# Mutating a nanobody against argininosuccinate lyase

The target is argininosuccinate lyase from an Ignavibacteria bacterium.

Target sequence (possibly a single domain): MKKAFYLAVFAVLFFAASQEVSAQAAQDFTLVNQTGVSIYQLHVSPSDTKMWGDDVLASGVLNSGTQTGIVFSPANEVCLYDIKVTDKDGSSLYWTGVDLCKYAEITLYYDFDKAEGTATFK

Starting nanobody, numbered sequentially: QVQLQESGGGLVQAGGSLRLSCAASGSISSLNIVGWYRQAPGKQRELVAHSYSSGSTDYADSVKGRFTISRDNAKNTVYLQMNSLKPEDTAVYYCNAIRYISPNSGIEYWGQGTQVTVSS

Computed backbone of the complex, before any changes:
Amino acid sequence: MKKAFYLAVFAVLFFAASQEVSAQAAQDFTLVNQTGVSIYQLHVSPSDTKMWGDDVLASGVLNSGTQTGIVFSPANEVCLYDIKVTDKDGSSLYWTGVDLCKYAEITLYYDFDKAEGTATFK
Amino acid sequence: QVQLQESGGGLVQAGGSLRLSCAASGSISSLNIVGWYRQAPGKQRELVAHSYSSGSTDYADSVKGRFTISRDNAKNTVYLQMNSLKPEDTAVYYCNAIRYISPNSGIEYWGQGTQVTVSS
């Protein structure tokens, strides 16, 4: 009983520290912008929800030809996400059902002649 | 690149009517979903109406029977006829459109919004 109480207190400290030390989420990915336009907003939300969350770029801008890392909570076990990028004029490209447990790099392209966005997943 | 431009907002007395217009820079017949959203100060943006390329429509419960969405493909314009207006309809109204690229991807467009103010 006394050893179990001491172990519980010690386990809480190790559990908290262990979770922070193992902070690499399987869903972490790199977003590469090759669209030819700057991305002003990025939304990444679980596919089974009805709404977009907050803009993960906040006040940042992801210029064409650049990339950024997107980091998830280590406790997150959801793999399927919808992804939306929004330009300066409020137009968006979106992809649904992206398996972020499988892919770690997403590169976005835009064909101005066809008015079509495409993505590659690695 | 499609651009959406709203017009027709303004100040109106409760019980009155307004018609909002949303002019598109491209053919609206290629847009799978067009619609109207609204946002009152301090509130989340909410759906008002959708018009699908199939001809189907959807409305928020709060506006059913009072609001009508329609399309005019010849003018590339989407309308929202708003009747029996109430003070709680006061908001910025946004035109929205979606074009599908694939079953799992697409393009979404927004207008800049038009203010509707309903005074009691």

Every structure and binding outcome here comes from prediction, with nothing measured.

## Candidate 1: G106A

For G106A, the model expects binding to fall sharply from the starting design, our baseline. Gly106, in the nanobody's CDR3 loop, forms a backbone-to-backbone hydrogen bond with target Tyr94. With alanine there, the nanobody cannot be placed reliably. Even a methyl group may crowd this pairing or disfavor the backbone shape it needs.

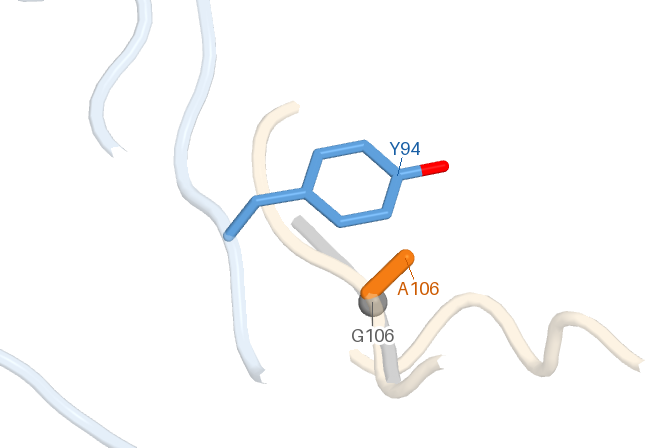
G106A beside target Tyr94, with the old residue in gray, the new one in orange and the target in blue. Here and below, any dashes link polar atoms that lie close in one sampled model; a bond that most other predictions lack is treated as absent in the text.

## Candidate 2: G106K

By the model's reckoning, G106K makes a far weaker binder than the baseline. Lysine replaces the same glycine opposite target Tyr94, and again no convincing complex forms. Since neutral alanine also fails, losing glycine is a likelier cause than adding charge.

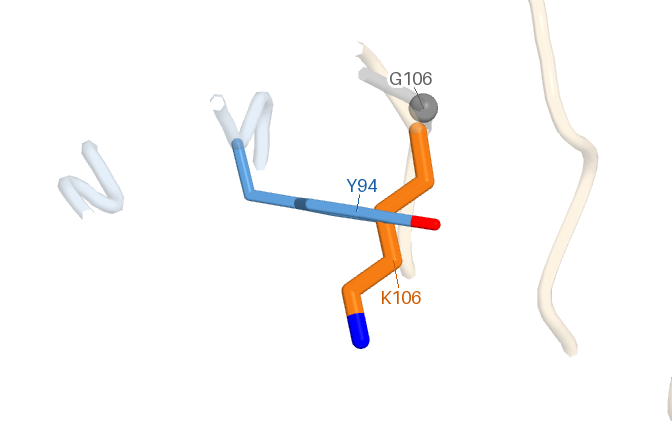
G106K laid onto the baseline's pose, beside target Tyr94.

## Candidate 3: G26R+Y100R+Y109F

On this prediction, G26R+Y100R+Y109F would leave binding about the same, so the baseline stays. In CDR1, Arg26 grazes target Ala115, where glycine had no steady contact. In CDR3, positions 100 and 109 only brush target Tyr94 and Ser91, respectively, before and after. The salt bridge from nanobody Glu108 to target Lys84 disappears, so it may be dispensable, or its loss may be offset.

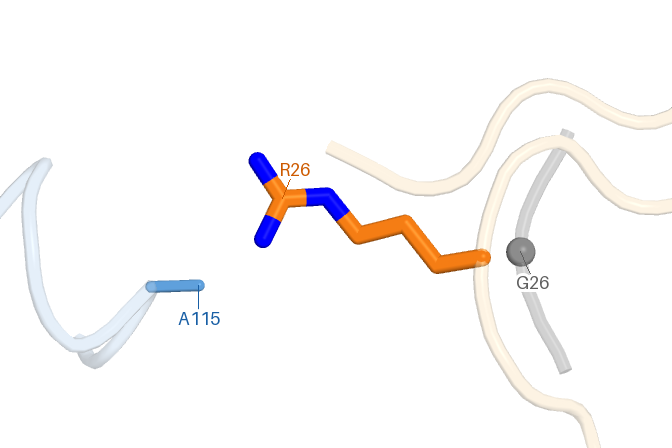
G26R beside target Ala115.

## Candidate 4: R99W+P103H+G106L

For R99W+P103H+G106L, the model expects a steep drop in binding. In the baseline's CDR3, Arg99 hydrogen-bonds to the backbone of target Ala115, Pro103 grazes target Thr96, and Gly106 pairs with target Tyr94. The variant has no trustworthy placement. Losing the glycine could explain that alone, leaving the other mutations hard to judge.

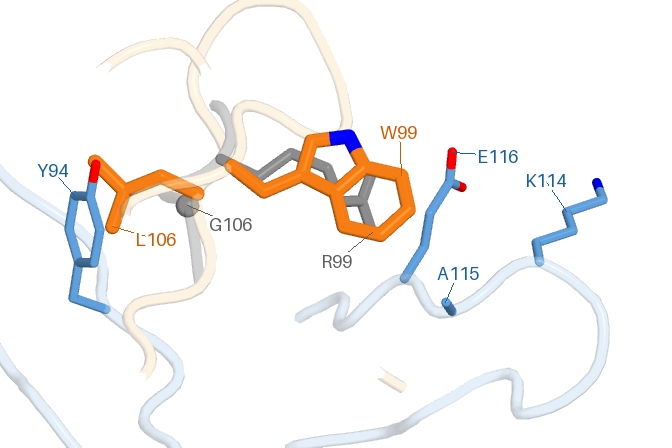
G106L and R99W laid onto the baseline's pose, with target Tyr94, Lys114, Ala115 and Glu116.

## Candidate 5: I101Q+S105Y+E108L

The model rates I101Q+S105Y+E108L a much weaker binder than the baseline. Nanobody Ile101 originally rests against target Glu116, and Ser105 against target Trp95. Nanobody Glu108 makes a salt bridge to target Lys84 and a backbone hydrogen bond to target Ser92. With polarity, bulk and charge all changed in CDR3, the complex becomes uncertain, and no single mutation can be blamed.

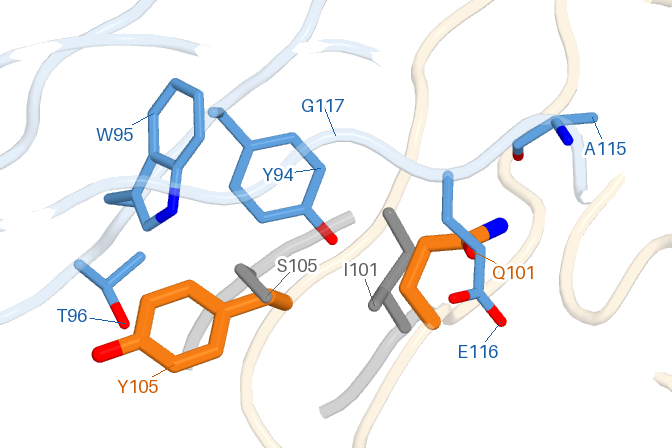
S105Y and I101Q laid onto the baseline's pose, near target Trp95 and Glu116.

## Candidate 6: I98S

On this prediction, I98S would weaken binding. Ile98 in CDR3 lies against target Tyr94, whereas the serine variant finds no dependable position. A small polar side chain probably cannot replace isoleucine's hydrophobic surface beside an aromatic residue.

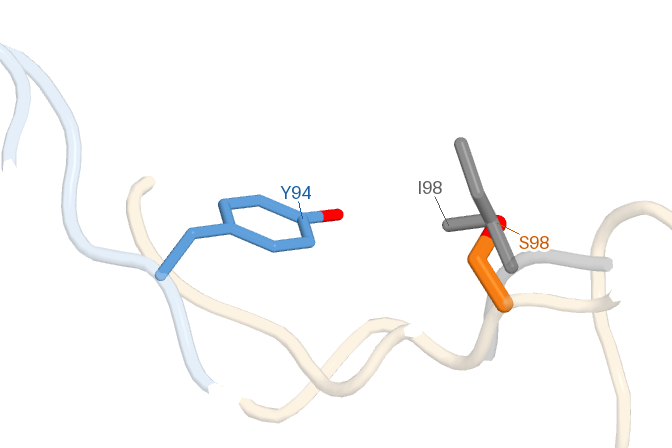
I98S beside target Tyr94.

## Candidate 7: R99Y+G106D+E108Q

For R99Y+G106D+E108Q, the model expects binding to fall a long way. CDR3 gives up the arginine that bonds to target Ala115, the glycine paired with target Tyr94 and the charge facing target Lys84. The resulting complex is too uncertain to read, as with each earlier replacement of Gly106.

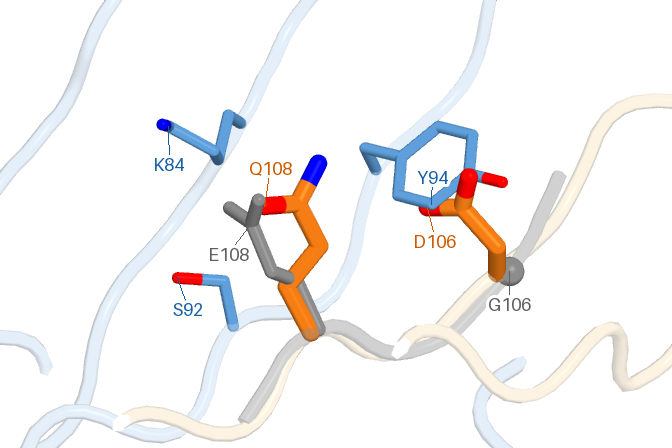
E108Q and G106D laid onto the baseline's pose, with target Lys84, Ser92 and Tyr94.

## Candidate 8: I101V

By the model's reckoning, the I101V variant is a weaker binder than the baseline. Valine is one carbon smaller than the isoleucine resting on target Glu116, and the model can no longer settle on a placement. That bit of packing may matter in this version of CDR3.

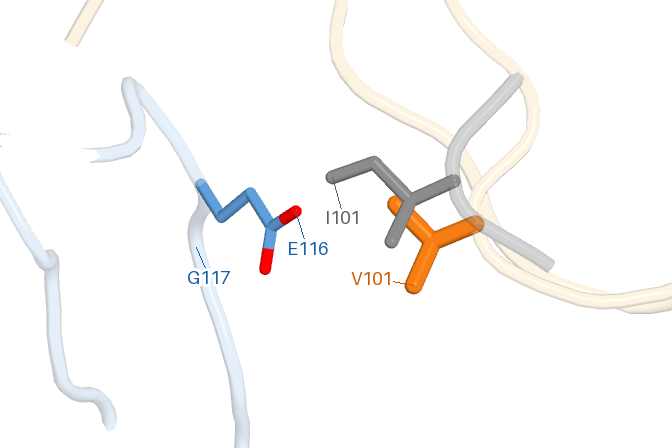
I101V beside target Glu116 and Gly117.

## Candidate 9: I107G

On this prediction, I107G would strengthen binding, and it becomes the baseline. Ile107 in CDR3 sat against target Leu93, while glycine only skims target Ser92, Leu93 and Tyr94.

The nanobody shifts. Its Tyr109 now meets target Leu93 and hydrogen-bonds to the backbone of target Ala115, and its Arg99 gains a salt bridge to target Glu116. Meanwhile, its Ile98 loses the packing against target Tyr94, and its Glu108 loses the bridge to target Lys84. Removing a side chain seems to give the loop the room or flexibility to find a better fit.

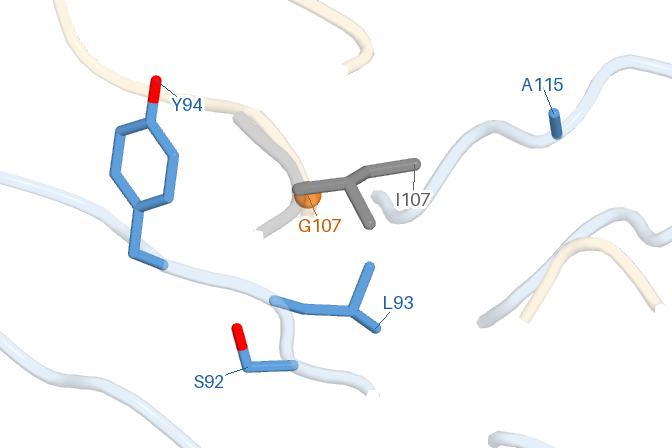
I107G with target Ser92, Leu93, Tyr94 and Ala115.

## Candidate 10: G26K+Y100F+E108T

For G26K+Y100F+E108T, the model expects binding to fall below the new baseline. The nanobody docks differently. Its Gly26 had grazed target Phe112 and Asp113, but Lys26 has no steady partner. Its residue 100 leaves the edge of target Tyr94 for target Ser45, Pro46, Phe72 and Tyr81. Its residue 108 trades a backbone bond with target Ser92 for contact with target Asn76. The new packing apparently does not make up for the old arrangement.

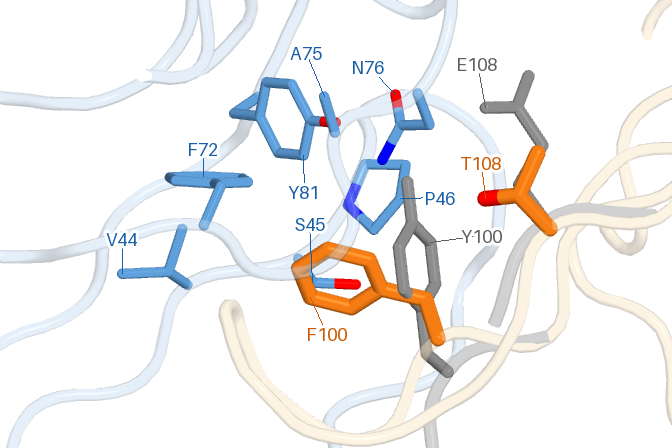
Y100F and E108T near target Pro46, Phe72, Asn76 and Tyr81, with the old binder laid onto the new pose.

## Candidate 11: R99K+I101V

The model rates R99K+I101V a stronger binder than the baseline, and both mutations carry forward. Nanobody Lys99 keeps the salt bridge to target Glu116 and adds a hydrogen bond to the backbone of target Lys114. Nanobody Val101 still touches Glu116 but loses isoleucine's contact with target Gly117.

I101V alone was a setback earlier. Lysine may compensate for it, or the shifted loop may suit valine, and this pair cannot tell us which.

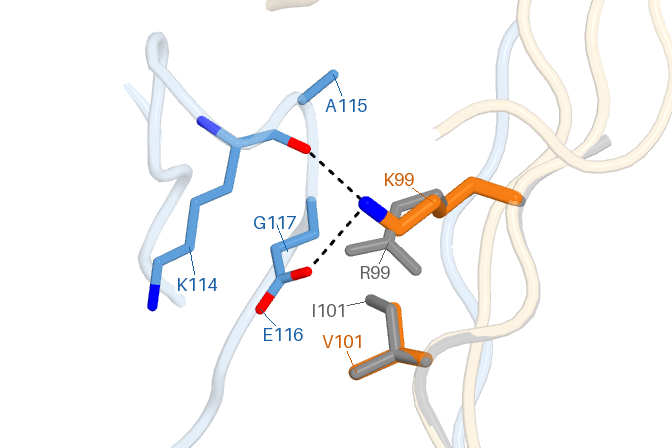
R99K and I101V with target Lys114, Ala115, Glu116 and Gly117.

## Candidate 12: Y100R

On this prediction, Y100R would make binding weaker. Tyrosine and arginine both make only glancing contact with target Tyr94, so the local contacts explain little. Elsewhere, nanobody framework residue Trp110 loses its packing against target Gly90, suggesting an indirect effect.

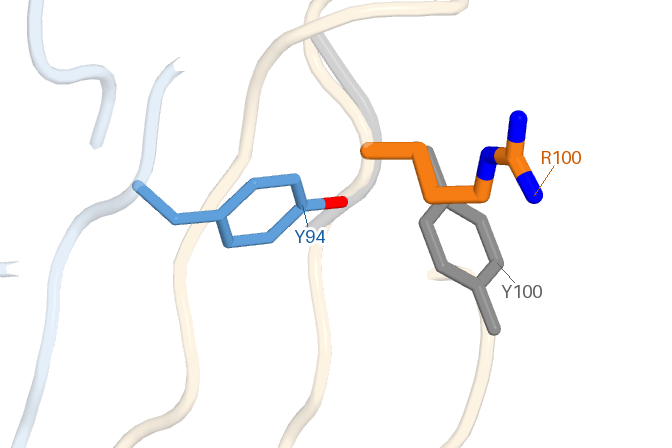
Y100R beside target Tyr94.

## Candidate 13: G106A+G107E

For G106A+G107E, the model expects a large loss of binding. These CDR3 glycines run along target Ser92 to Tyr94, with Gly106 supplying a backbone hydrogen bond. Giving both side chains leaves no credible complex. G106A was already damaging alone, so the glutamate's share is unknown.

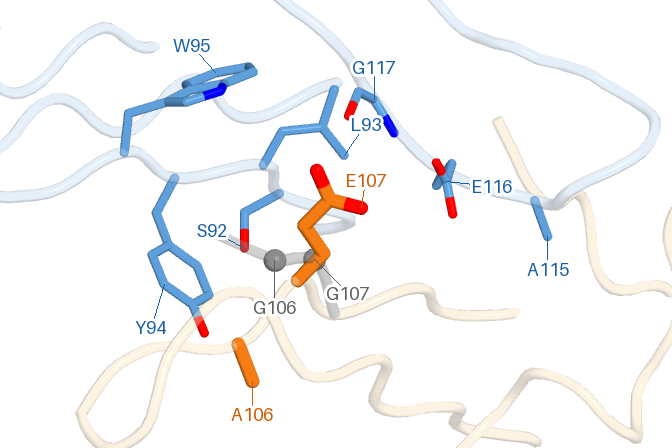
G106A and G107E near target Ser92, Leu93, Tyr94 and Trp95.

## Candidate 14: G26R+L31F+Y109F

By the model's reckoning, G26R+L31F+Y109F binds more strongly than the baseline and replaces it. In CDR1, Gly26 only grazed target Phe112, while Arg26 lies against target Phe112 and Asp113 and forms a salt bridge with the latter. Nanobody Phe31 turns leucine's light touch on target Ala115 into real packing.

In CDR3, Phe109 keeps its contacts with target Leu93 and Tyr110, and rests against target Ala115 in place of tyrosine's hydrogen bond. Framework Gln3 also gains contact with target Ala115 and a hydrogen bond to the backbone of target Phe112.

Fuller coverage of this patch plausibly explains the gain. G26R and Y109F also appeared in the neutral third candidate, but with a different baseline and partner mutation, so L31F cannot take sole credit.

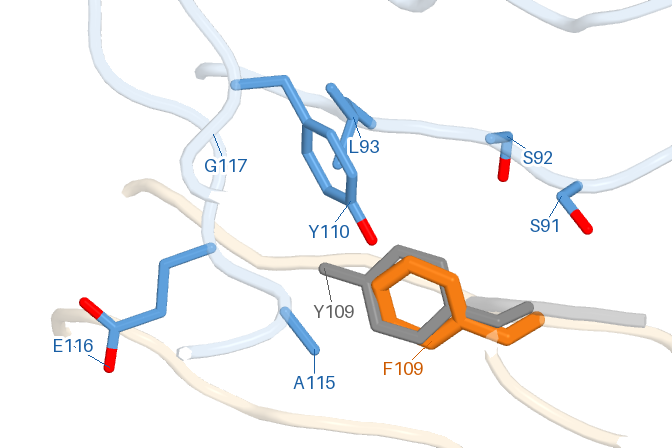
Y109F near target Leu93, Tyr110 and Ala115.

## Candidate 15: S105W

On this prediction, S105W would make binding far weaker, so the baseline stands. Ser105 in CDR3 sits against target Trp95. Tryptophan keeps that contact and adds target Gly117, so the contacts alone do not explain the drop. Its bulk might strain the neighboring backbone pairing.

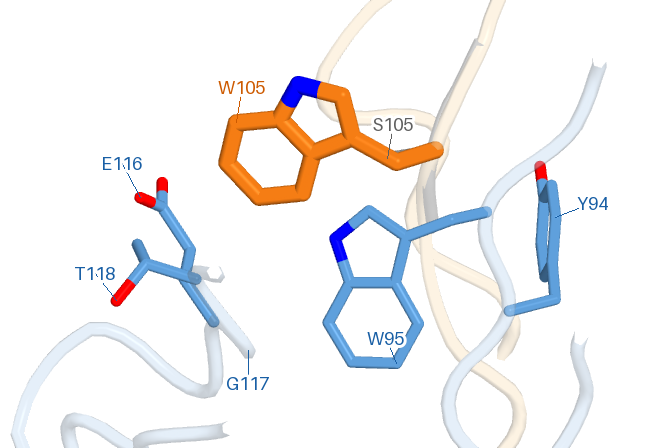
S105W near target Trp95 and Gly117.

## The final design

The best design is candidate 14, which carries G26R+L31F+R99K+I101V+I107G+Y109F relative to the start. Its predicted binding is far better than the starting nanobody's, and its interface is modelled with confidence.

Final sequence: QVQLQESGGGLVQAGGSLRLSCAASRSISSFNIVGWYRQAPGKQRELVAHSYSSGSTDYADSVKGRFTISRDNAKNTVYLQMNSLKPEDTAVYYCNAIKYVSPNSGGEFWGQGTQVTVSS

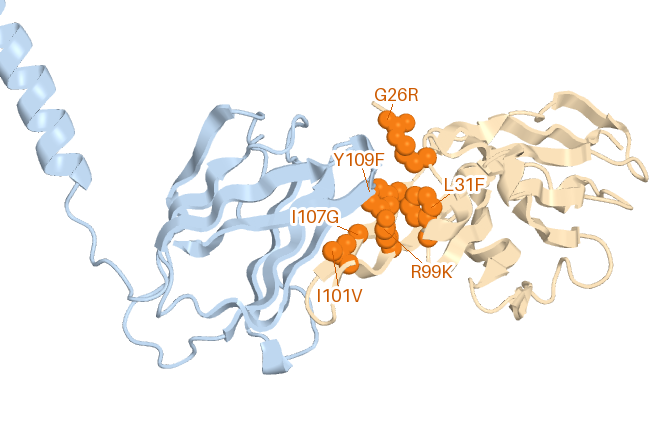
The final complex, with the target in pale blue, the nanobody in pale orange and side chains that differ from the start as orange spheres.

## What this target wants

The predictions favor a CDR3 that pairs with a target strand, backbone to backbone: nanobody Asn104, Gly106 and Glu108 bond to target Thr96, Tyr94 and Ser92, respectively. Small residues suit the middle of this stretch, namely serine at 105 and glycine at 106 and 107.

Alongside it, they favor a positive charge at nanobody position 99 and a compact hydrophobic residue at 101, both facing target Glu116. Aromatic rings at 31 and 109 cover target Ala115, with 109 also reaching target Leu93 and Tyr110, and arginine at 26 suits target Phe112 and Asp113. These choices arrived in groups, so their individual value is less certain. The nanobody framework completes the interface, with Gln1, Gln3 and Ser25 around target Phe112, and Trp110 and Gln112 along target Asp89 to Ser91.

The predictions argue against arginine in place of nanobody Tyr100 in the shifted pose, and serine in place of Ile98 in the starting one. Above all, they favor keeping bulky aromatics out of position 105 and leaving Gly106 alone.